Substitutions in a nanobody against a Bacillus carrier domain

The surface this nanobody covered on its target, a carrier domain-containing protein from Bacillus, was a largely hydrophobic helical face with neighboring loops and charged residues around the rim. All structures here were models of the two proteins together, and every binding outcome was predicted from them rather than measured.

Target: MLAKRIEEFIKDEVFMEESIDTIPGDLDLITTGVLNSLSVMKLIGYVEGLKNVKFKEEEIVIDNFSSINKVVEFINKQ

Starting nanobody: QVQLQESGGGLVQAGGSLRLSCAASGRTFILDAMGWFRQAPGKEREFVTAIEVSDGRTNYADSVKGRFTISRDNAKNTAYLQMNSLKPEDTAVYYCAGLEFNIEGGILRPIYWGQGTQVTVSS

Structure prediction before any mutation:
């Protein structure tokens, strides 16, 4: 499931710890500090890999990556 | 608005080295991070490395750790990627990226891409 794959990526690449609980799909990853500038860059690369396309510059904006639900919505609209 | 210009790509033998540059121009004070992605023929674009502008913290993909080093010259608004011990699987178009990351106010922020520079590693 797409949302679960994104959650697992964030846990594995951002926290690097095994004890992190489920990330709520509507948790704001930006304002809570879960994602920073470096981890957002990694997430963008991961999402492009999942979609198998290059997004236009105007489509890859931080608000589309501010929560797991937002990322899923963006991907599904493609 | 920020423009990014890559340079330094080329052809190199396996085991060799190259240094890529990415010069930022325009409203460069808005960048919080700069980094590199790459796309090999027939593959998806993948993250290589990034550096945070304010404190110099770095992150590397596992496949390049220990071989590649990112650095930045703040006075020149230029990021550098030193690539050592190059392998044929490093062959790709390398793209510079810049990120405006402002968590205050939840405002939309763009990511900026360079045009790409070809790196070819021959065996």
């Amino acid at each position: 499931m797409l949302a679960k794959r994104i959650e697992e990526f964030i846990k594995d690449e951002v926290f690097m710890e095994e004890s992190i609980d489920t990330i709520p799909g509507d948790l704001d990853l930006i304002t809570t500090g879960v994602l920073n500038s470096l981890s957002v860059m990694k997430l963008i690369g991961y999402v492009e890999g999942l979609k198998n396309v290059k997004f236009k510059e105007e489509e890859i904006v931080i608000d589309n990556f501010s929560s797991i639900n937002k990322v899923v919505e963006f991907i599904n609209k493609q | 608005q920020v423009q990014l210009q890559e340079s330094g790509g080329g052809l190199v033998q396996a085991g060799g080295s190259l240094r890529l540059s990415c010069a930022a121009s325009g409203r460069t004070f808005i960048l919080d991070a700069m980094g590199w992605f790459r796309q090999a023929p027939g593959k998806e674009r993948e993250f290589v490395t990034a550096i945070e502008v304010s404190d110099g913290r770095t992150n590397y993909a596992d496949s390049v750790k220990g071989r590649f080093t990112i650095s930045r010259d703040n006075a020149k608004n230029t990021a550098y990627l030193q690539m050592n011990s190059l392998k044929p699987e490093d062959t790709a178009v390398y793209y510079c990226a810049g990120l405006e990351f402002n968590i205050e106010g939840g405002i939309l922020r763009p990511i900026y891409w360079g045009q790409g520079t070809q790196v070819t590693v021959s065996s």

Numbering is sequential along each chain, with no antibody scheme applied. Each variant was compared with the parent sequence, meaning the best design up to that point.

1. As a result of Arg109Leu in CDR3, predicted affinity held about level. Arginine had packed against target Ile62, whereas leucine only brushed target Ile30, Ile60, Val61 and Ile62. A hydrophobic side chain suited those neighbors in principle, but it apparently did not seat among them here. The parent sequence stayed.

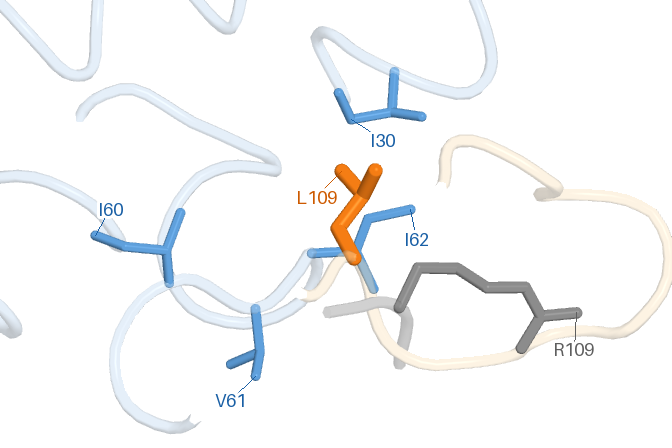
Arg109Leu near target Ile30, Ile60, Val61 and Ile62, with the old side chain gray, the new one orange and target residues blue. Here and below, any dashes link polar atoms that lie close in one sampled model; the text counts only contacts that most of the models share.

2. Under Ala50Ser in CDR2, predicted affinity went down sharply. Alanine had lightly touched target Leu38 and Met41, and the serine variant could not be placed reliably on the target. A hydroxyl may have been costly beside these nonpolar residues, though no contacts were available to confirm that.

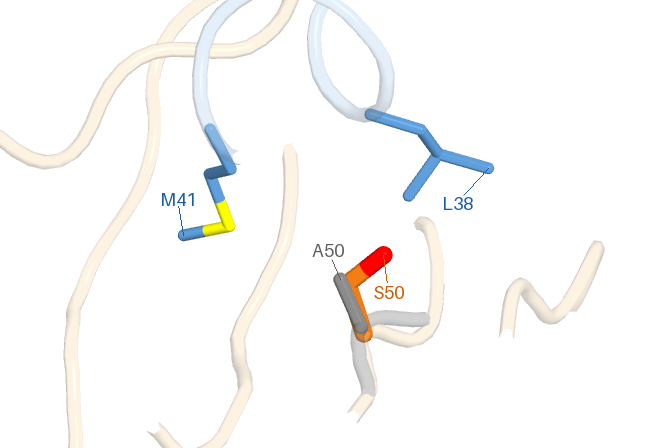
Ala50Ser laid onto the parent's pose, with target Leu38 and Met41.

3. I'd call Glu52Phe in CDR2 plus Leu108Lys in CDR3 a heavy loser for predicted binding. Binder Glu52 had rested on target Leu38, and binder Leu108 on target Val61. The variant had no trustworthy binding geometry. Either the bulky ring or the charge beside a valine could have been responsible, and neither was tested alone.

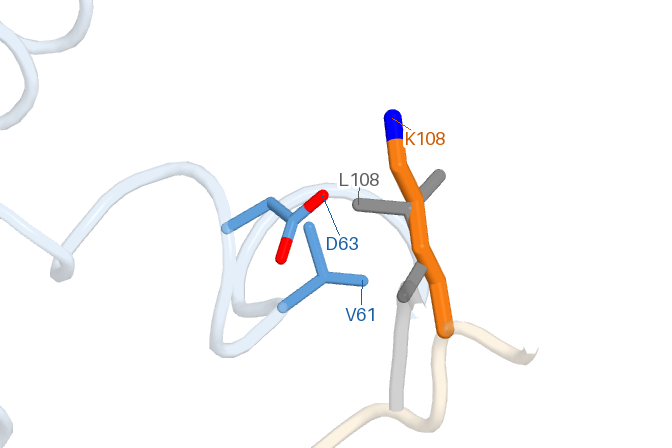
Leu108Lys laid onto the parent's pose, with target Val61 and Asp63.

4. When introduced into this binder, Ile107Gly in CDR3 improved predicted binding. Isoleucine had made no consistent target contact, and glycine merely grazed target Asp63. Nearby, binder Ile111 gained packing on target Ile44 and a backbone-to-backbone hydrogen bond with target Ile60, while binder Arg45 moved off the like-charged target Lys54. Glycine's flexibility probably let the loop settle differently. This variant became the parent sequence.

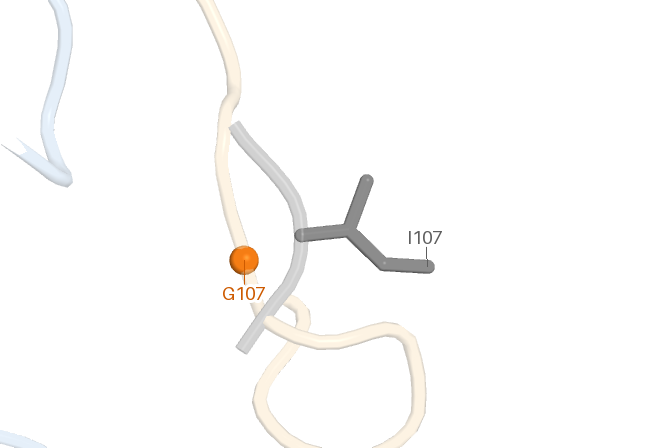
Ile107Gly, with no target residue near enough to be drawn.

5. As a result of Asn59Tyr in CDR2, predicted affinity decreased greatly. Asparagine had both packed against target Lys42 and hydrogen-bonded to it. With tyrosine, the modeled complex was too uncertain to interpret. My inference is that a compact amide met the lysine at a distance the long aromatic side chain could not reproduce.

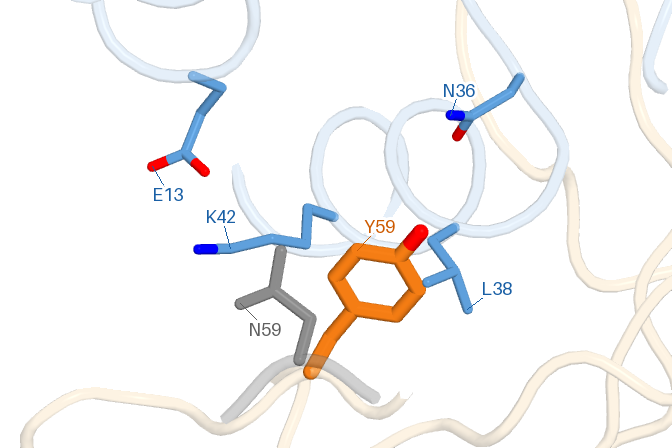
Asn59Tyr laid onto the parent's pose, with target Glu13, Asn36, Leu38 and Lys42.

6. Under Ala33Leu in CDR1, computed affinity went down. Leucine pressed on target Ser37, Leu38 and Met41, which alanine had only skimmed, but the whole binder shifted. Binder Phe47 traded target Met41 for Leu38, and binder Asn59 and Leu99 lost packing on target Lys42 and Val40, respectively. The extra bulk seemed to act as a wedge.

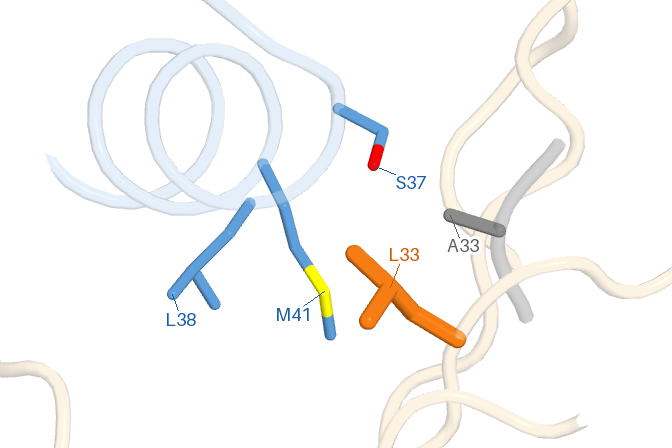
Ala33Leu with target Ser37, Leu38 and Met41.

7. I'd call Arg109Leu together with Pro110Glu, both in CDR3, a big winner for predicted binding. Arginine had packed on target Ile62 and shared a backbone hydrogen bond with it. Leucine lacked that bond but nestled against target Ile60, Val61, Ile62 and Phe65. Glutamate, like proline, hardly touched target Ile60 and Val61. Removing proline may have freed the backbone to seat the leucine. However, Arg109Leu had been tried alone only before Gly107 was present, so the credit could not be divided. Both substitutions entered the parent sequence.

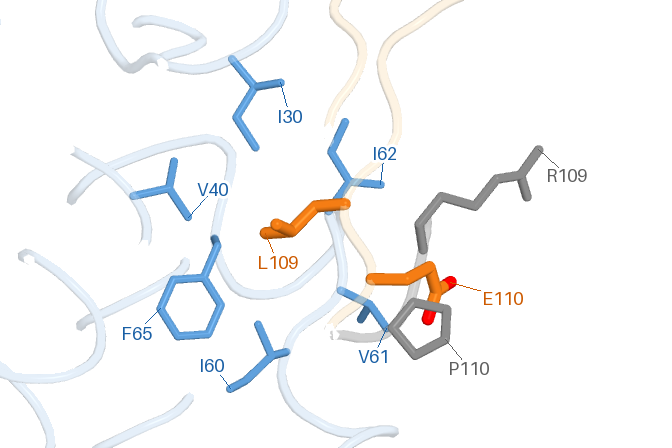
Arg109Leu and Pro110Glu with target Ile30, Val40, Ile60, Val61, Ile62 and Phe65.

8. When introduced into this binder, Arg57Tyr in CDR2 severely impaired predicted binding. Arginine had made glancing contact with target Asn36 and Leu38, and tyrosine kept only the touch on Leu38. Binder Asn59 came off target Leu38 and binder Trp113 off target Ile60, but packing appeared elsewhere, so the contacts did not explain so large a drop.

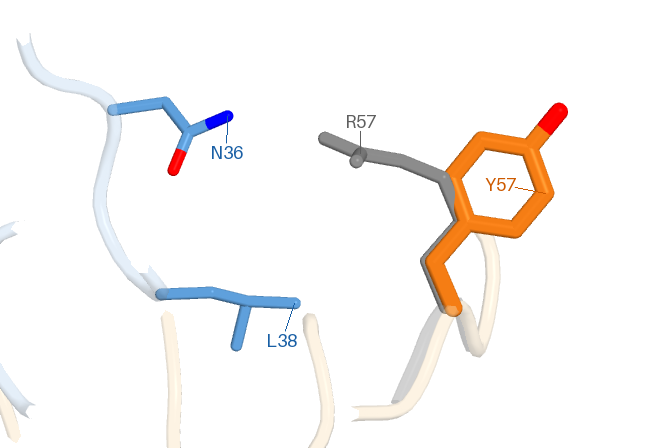
Arg57Tyr with target Asn36 and Leu38.

9. As a result of Ala33Met in CDR1, modeled affinity decreased steeply. Like leucine before it, methionine packed on target Ser37, Leu38 and Met41 and displaced the binder. Framework residues Phe37, Gln39 and Glu44 lost their respective contacts with target Ile44, Lys54 and Gly49. Even a flexible side chain appeared too large for the space alanine occupied.

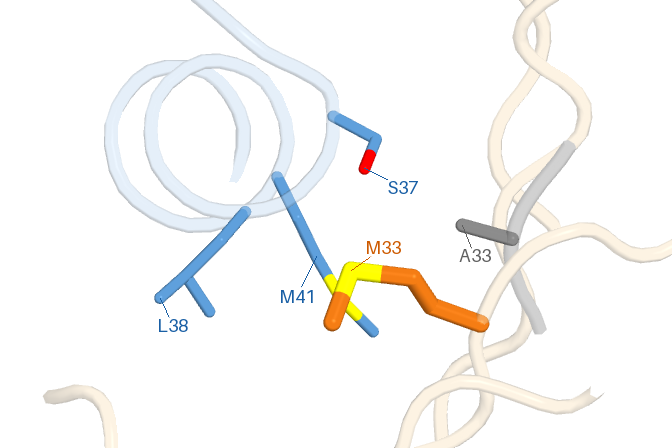
Ala33Met with target Ser37, Leu38 and Met41.

10. Under Ile111Leu in CDR3, predicted affinity went far down. Leucine kept isoleucine's packing on target Ile60 and added target Ile44. Meanwhile, binder Phe37 lost that same Ile44, and binder Gln39 and Tyr95 both lost hydrogen bonds to target Lys54. Moving the side-chain branch point may have disturbed how the adjacent framework lay on the target.

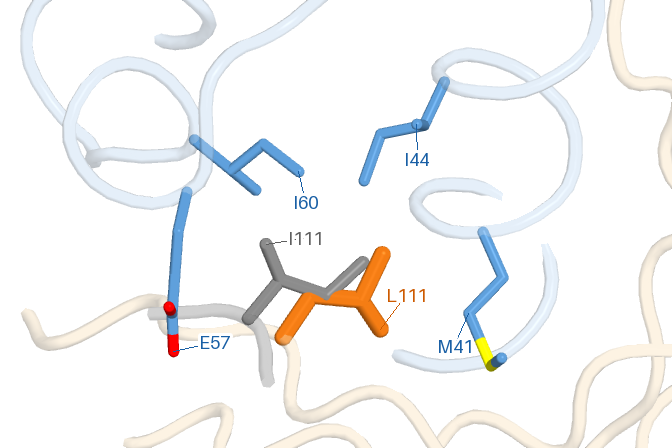
Ile111Leu with target Met41, Ile44, Glu57 and Ile60.

11. I'd call Ile111Met a loser for predicted binding. Methionine reached beyond target Ile60 to Met41 and Ile44, but binder Tyr95 again lost its hydrogen bond to target Lys54. Binder Glu44 and Phe101 also slipped off target Asn52 and Leu35, respectively. Both replacements suggested that isoleucine's compact, beta-branched shape mattered more than additional reach.

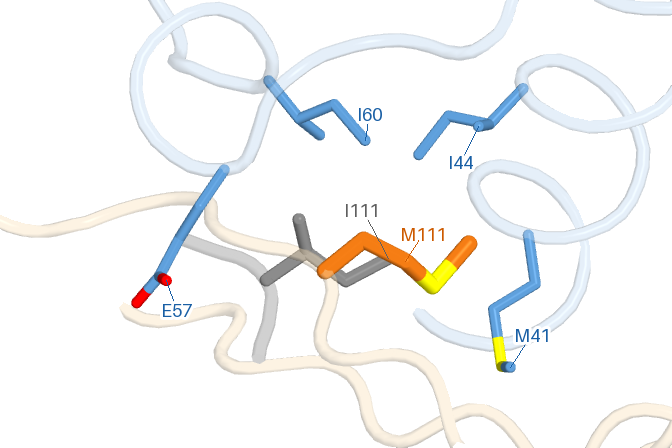
Ile111Met with target Met41, Ile44, Glu57 and Ile60.

12. When introduced into this binder, Gly106Ser in CDR3 impaired predicted binding. Glycine had sat lightly against target Thr31 and Ile62, while serine made no lasting contact. Despite some new packing elsewhere, binder Tyr95 lost target Lys54 and binder Phe101 lost target Leu35. The loop may have relied on a backbone conformation that comes more easily to glycine.

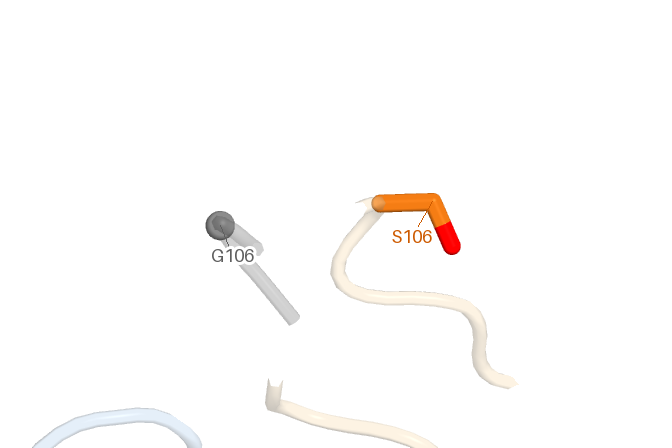
Gly106Ser with the parent laid onto the variant's pose and no target residue near enough to be drawn.

13. As a result of Leu109Pro in CDR3, predicted affinity decreased drastically. Leucine had engaged target Ile60, Val61, Ile62 and Phe65, of which proline kept only Ile62. Binder Gln39, Arg45 and Tyr95 all let go of target Lys54 as well. Proline was probably too short to cover the hydrophobic patch, and its ring may have strained the loop.

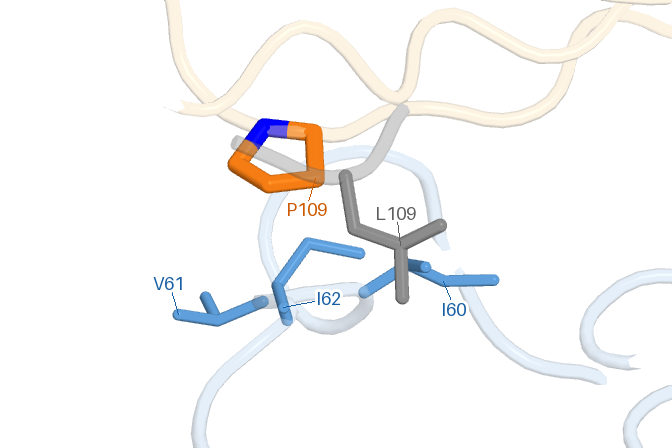
Leu109Pro with target Ile60, Val61 and Ile62, the parent laid onto the variant's pose.

14. Under Leu109Phe, expected affinity went down. The ring retained target Ile60 and Phe65 and reached target Ile30, Val40 and Ile44, but gave up Val61 and Ile62. Binder Arg45 and Tyr95 lost contact with target Lys54. The larger side chain seemed to need a different seat, so hydrophobicity alone was not enough.

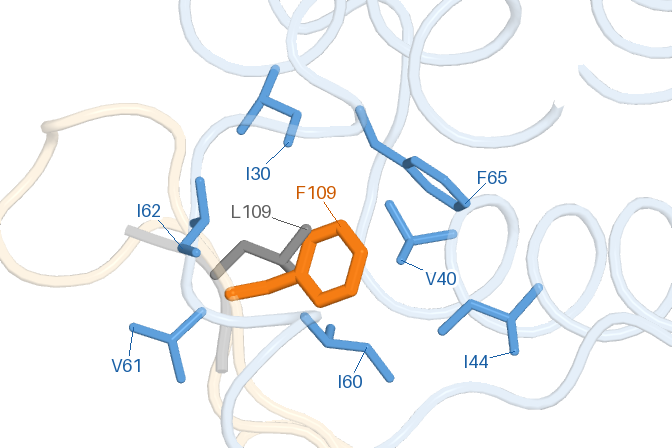
Leu109Phe with target Ile30, Val40, Ile44, Ile60, Val61, Ile62 and Phe65.

15. I'd call Glu110Gln in CDR3 a winner for predicted binding. Glutamate had only skirted target Ile60 and Val61, whereas glutamine hydrogen-bonded to the backbone of target Glu57. An amide can donate a hydrogen bond where a charged carboxylate cannot, and it also removed a negative charge near an acidic stretch of the target. Both effects plausibly helped, and Gln110 joined the parent sequence.

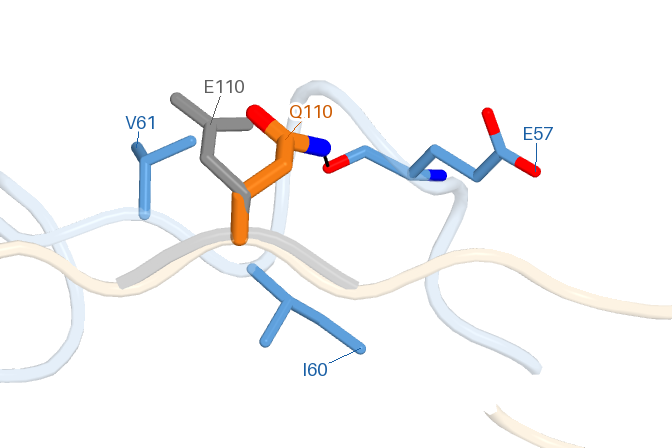
Glu110Gln with target Glu57, Ile60 and Val61.

16. When introduced into this binder, Leu99Val in CDR3 had essentially no effect on predicted binding. Leucine had packed on target Ser37, Val40 and Met41, and the shorter valine kept only Met41. Binder Ala33 picked up packing on target Ser37, which perhaps compensated. The parent sequence kept its leucine.

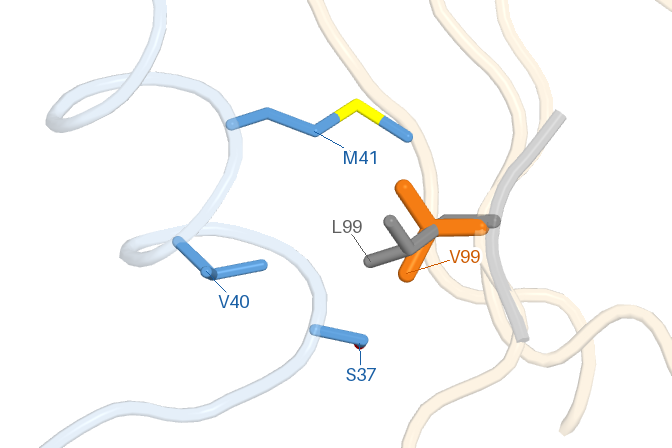
Leu99Val with target Ser37, Val40 and Met41.

The best design overall was variant 15, which carried Ile107Gly, Arg109Leu and Pro110Gln relative to the start. It was predicted to bind far better than the starting nanobody, and its interface was modeled with confidence.

Final sequence: QVQLQESGGGLVQAGGSLRLSCAASGRTFILDAMGWFRQAPGKEREFVTAIEVSDGRTNYADSVKGRFTISRDNAKNTAYLQMNSLKPEDTAVYYCAGLEFNIEGGGLLQIYWGQGTQVTVSS

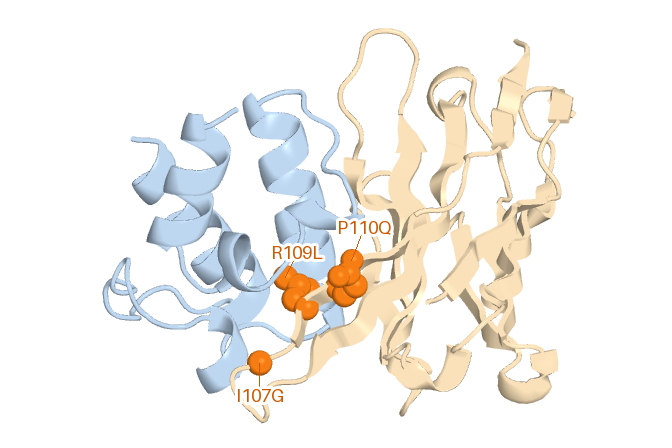
The final complex, with the target pale blue, the binder pale orange and side chains that differ from the start shown as orange spheres.

For this target, the predictions favored a hydrophobic center with closely fitted side chains. Binder Phe37, Phe47, Leu99, Phe101 and Ile103 together covered target Ile30, Val40, Met41, Ile44 and their neighbors, with valine tolerated at binder position 99. The patch from target Ile60 to Phe65 was best served by leucine at binder position 109 and isoleucine at 111, supported by glycines at 106 and 107.

Around that center, the models favored specific polar partners: binder Asn59 for target Lys42, binder Gln110 for the backbone of target Glu57, and binder Gln39 and Tyr95 for target Lys54. In the final model, binder Arg45 also formed a salt bridge with target Glu48, binder Glu52 hydrogen-bonded to target Ser37, and binder Trp113 to the backbone of target Phe55.

The predictions argued against bulk at binder position 33, serine at 50 or 106, tyrosine at 57 or 59, proline or phenylalanine at 109, and leucine or methionine at 111. Extra local packing repeatedly failed to pay off when it came with a shifted binder or lost hydrogen bonds to target Lys54.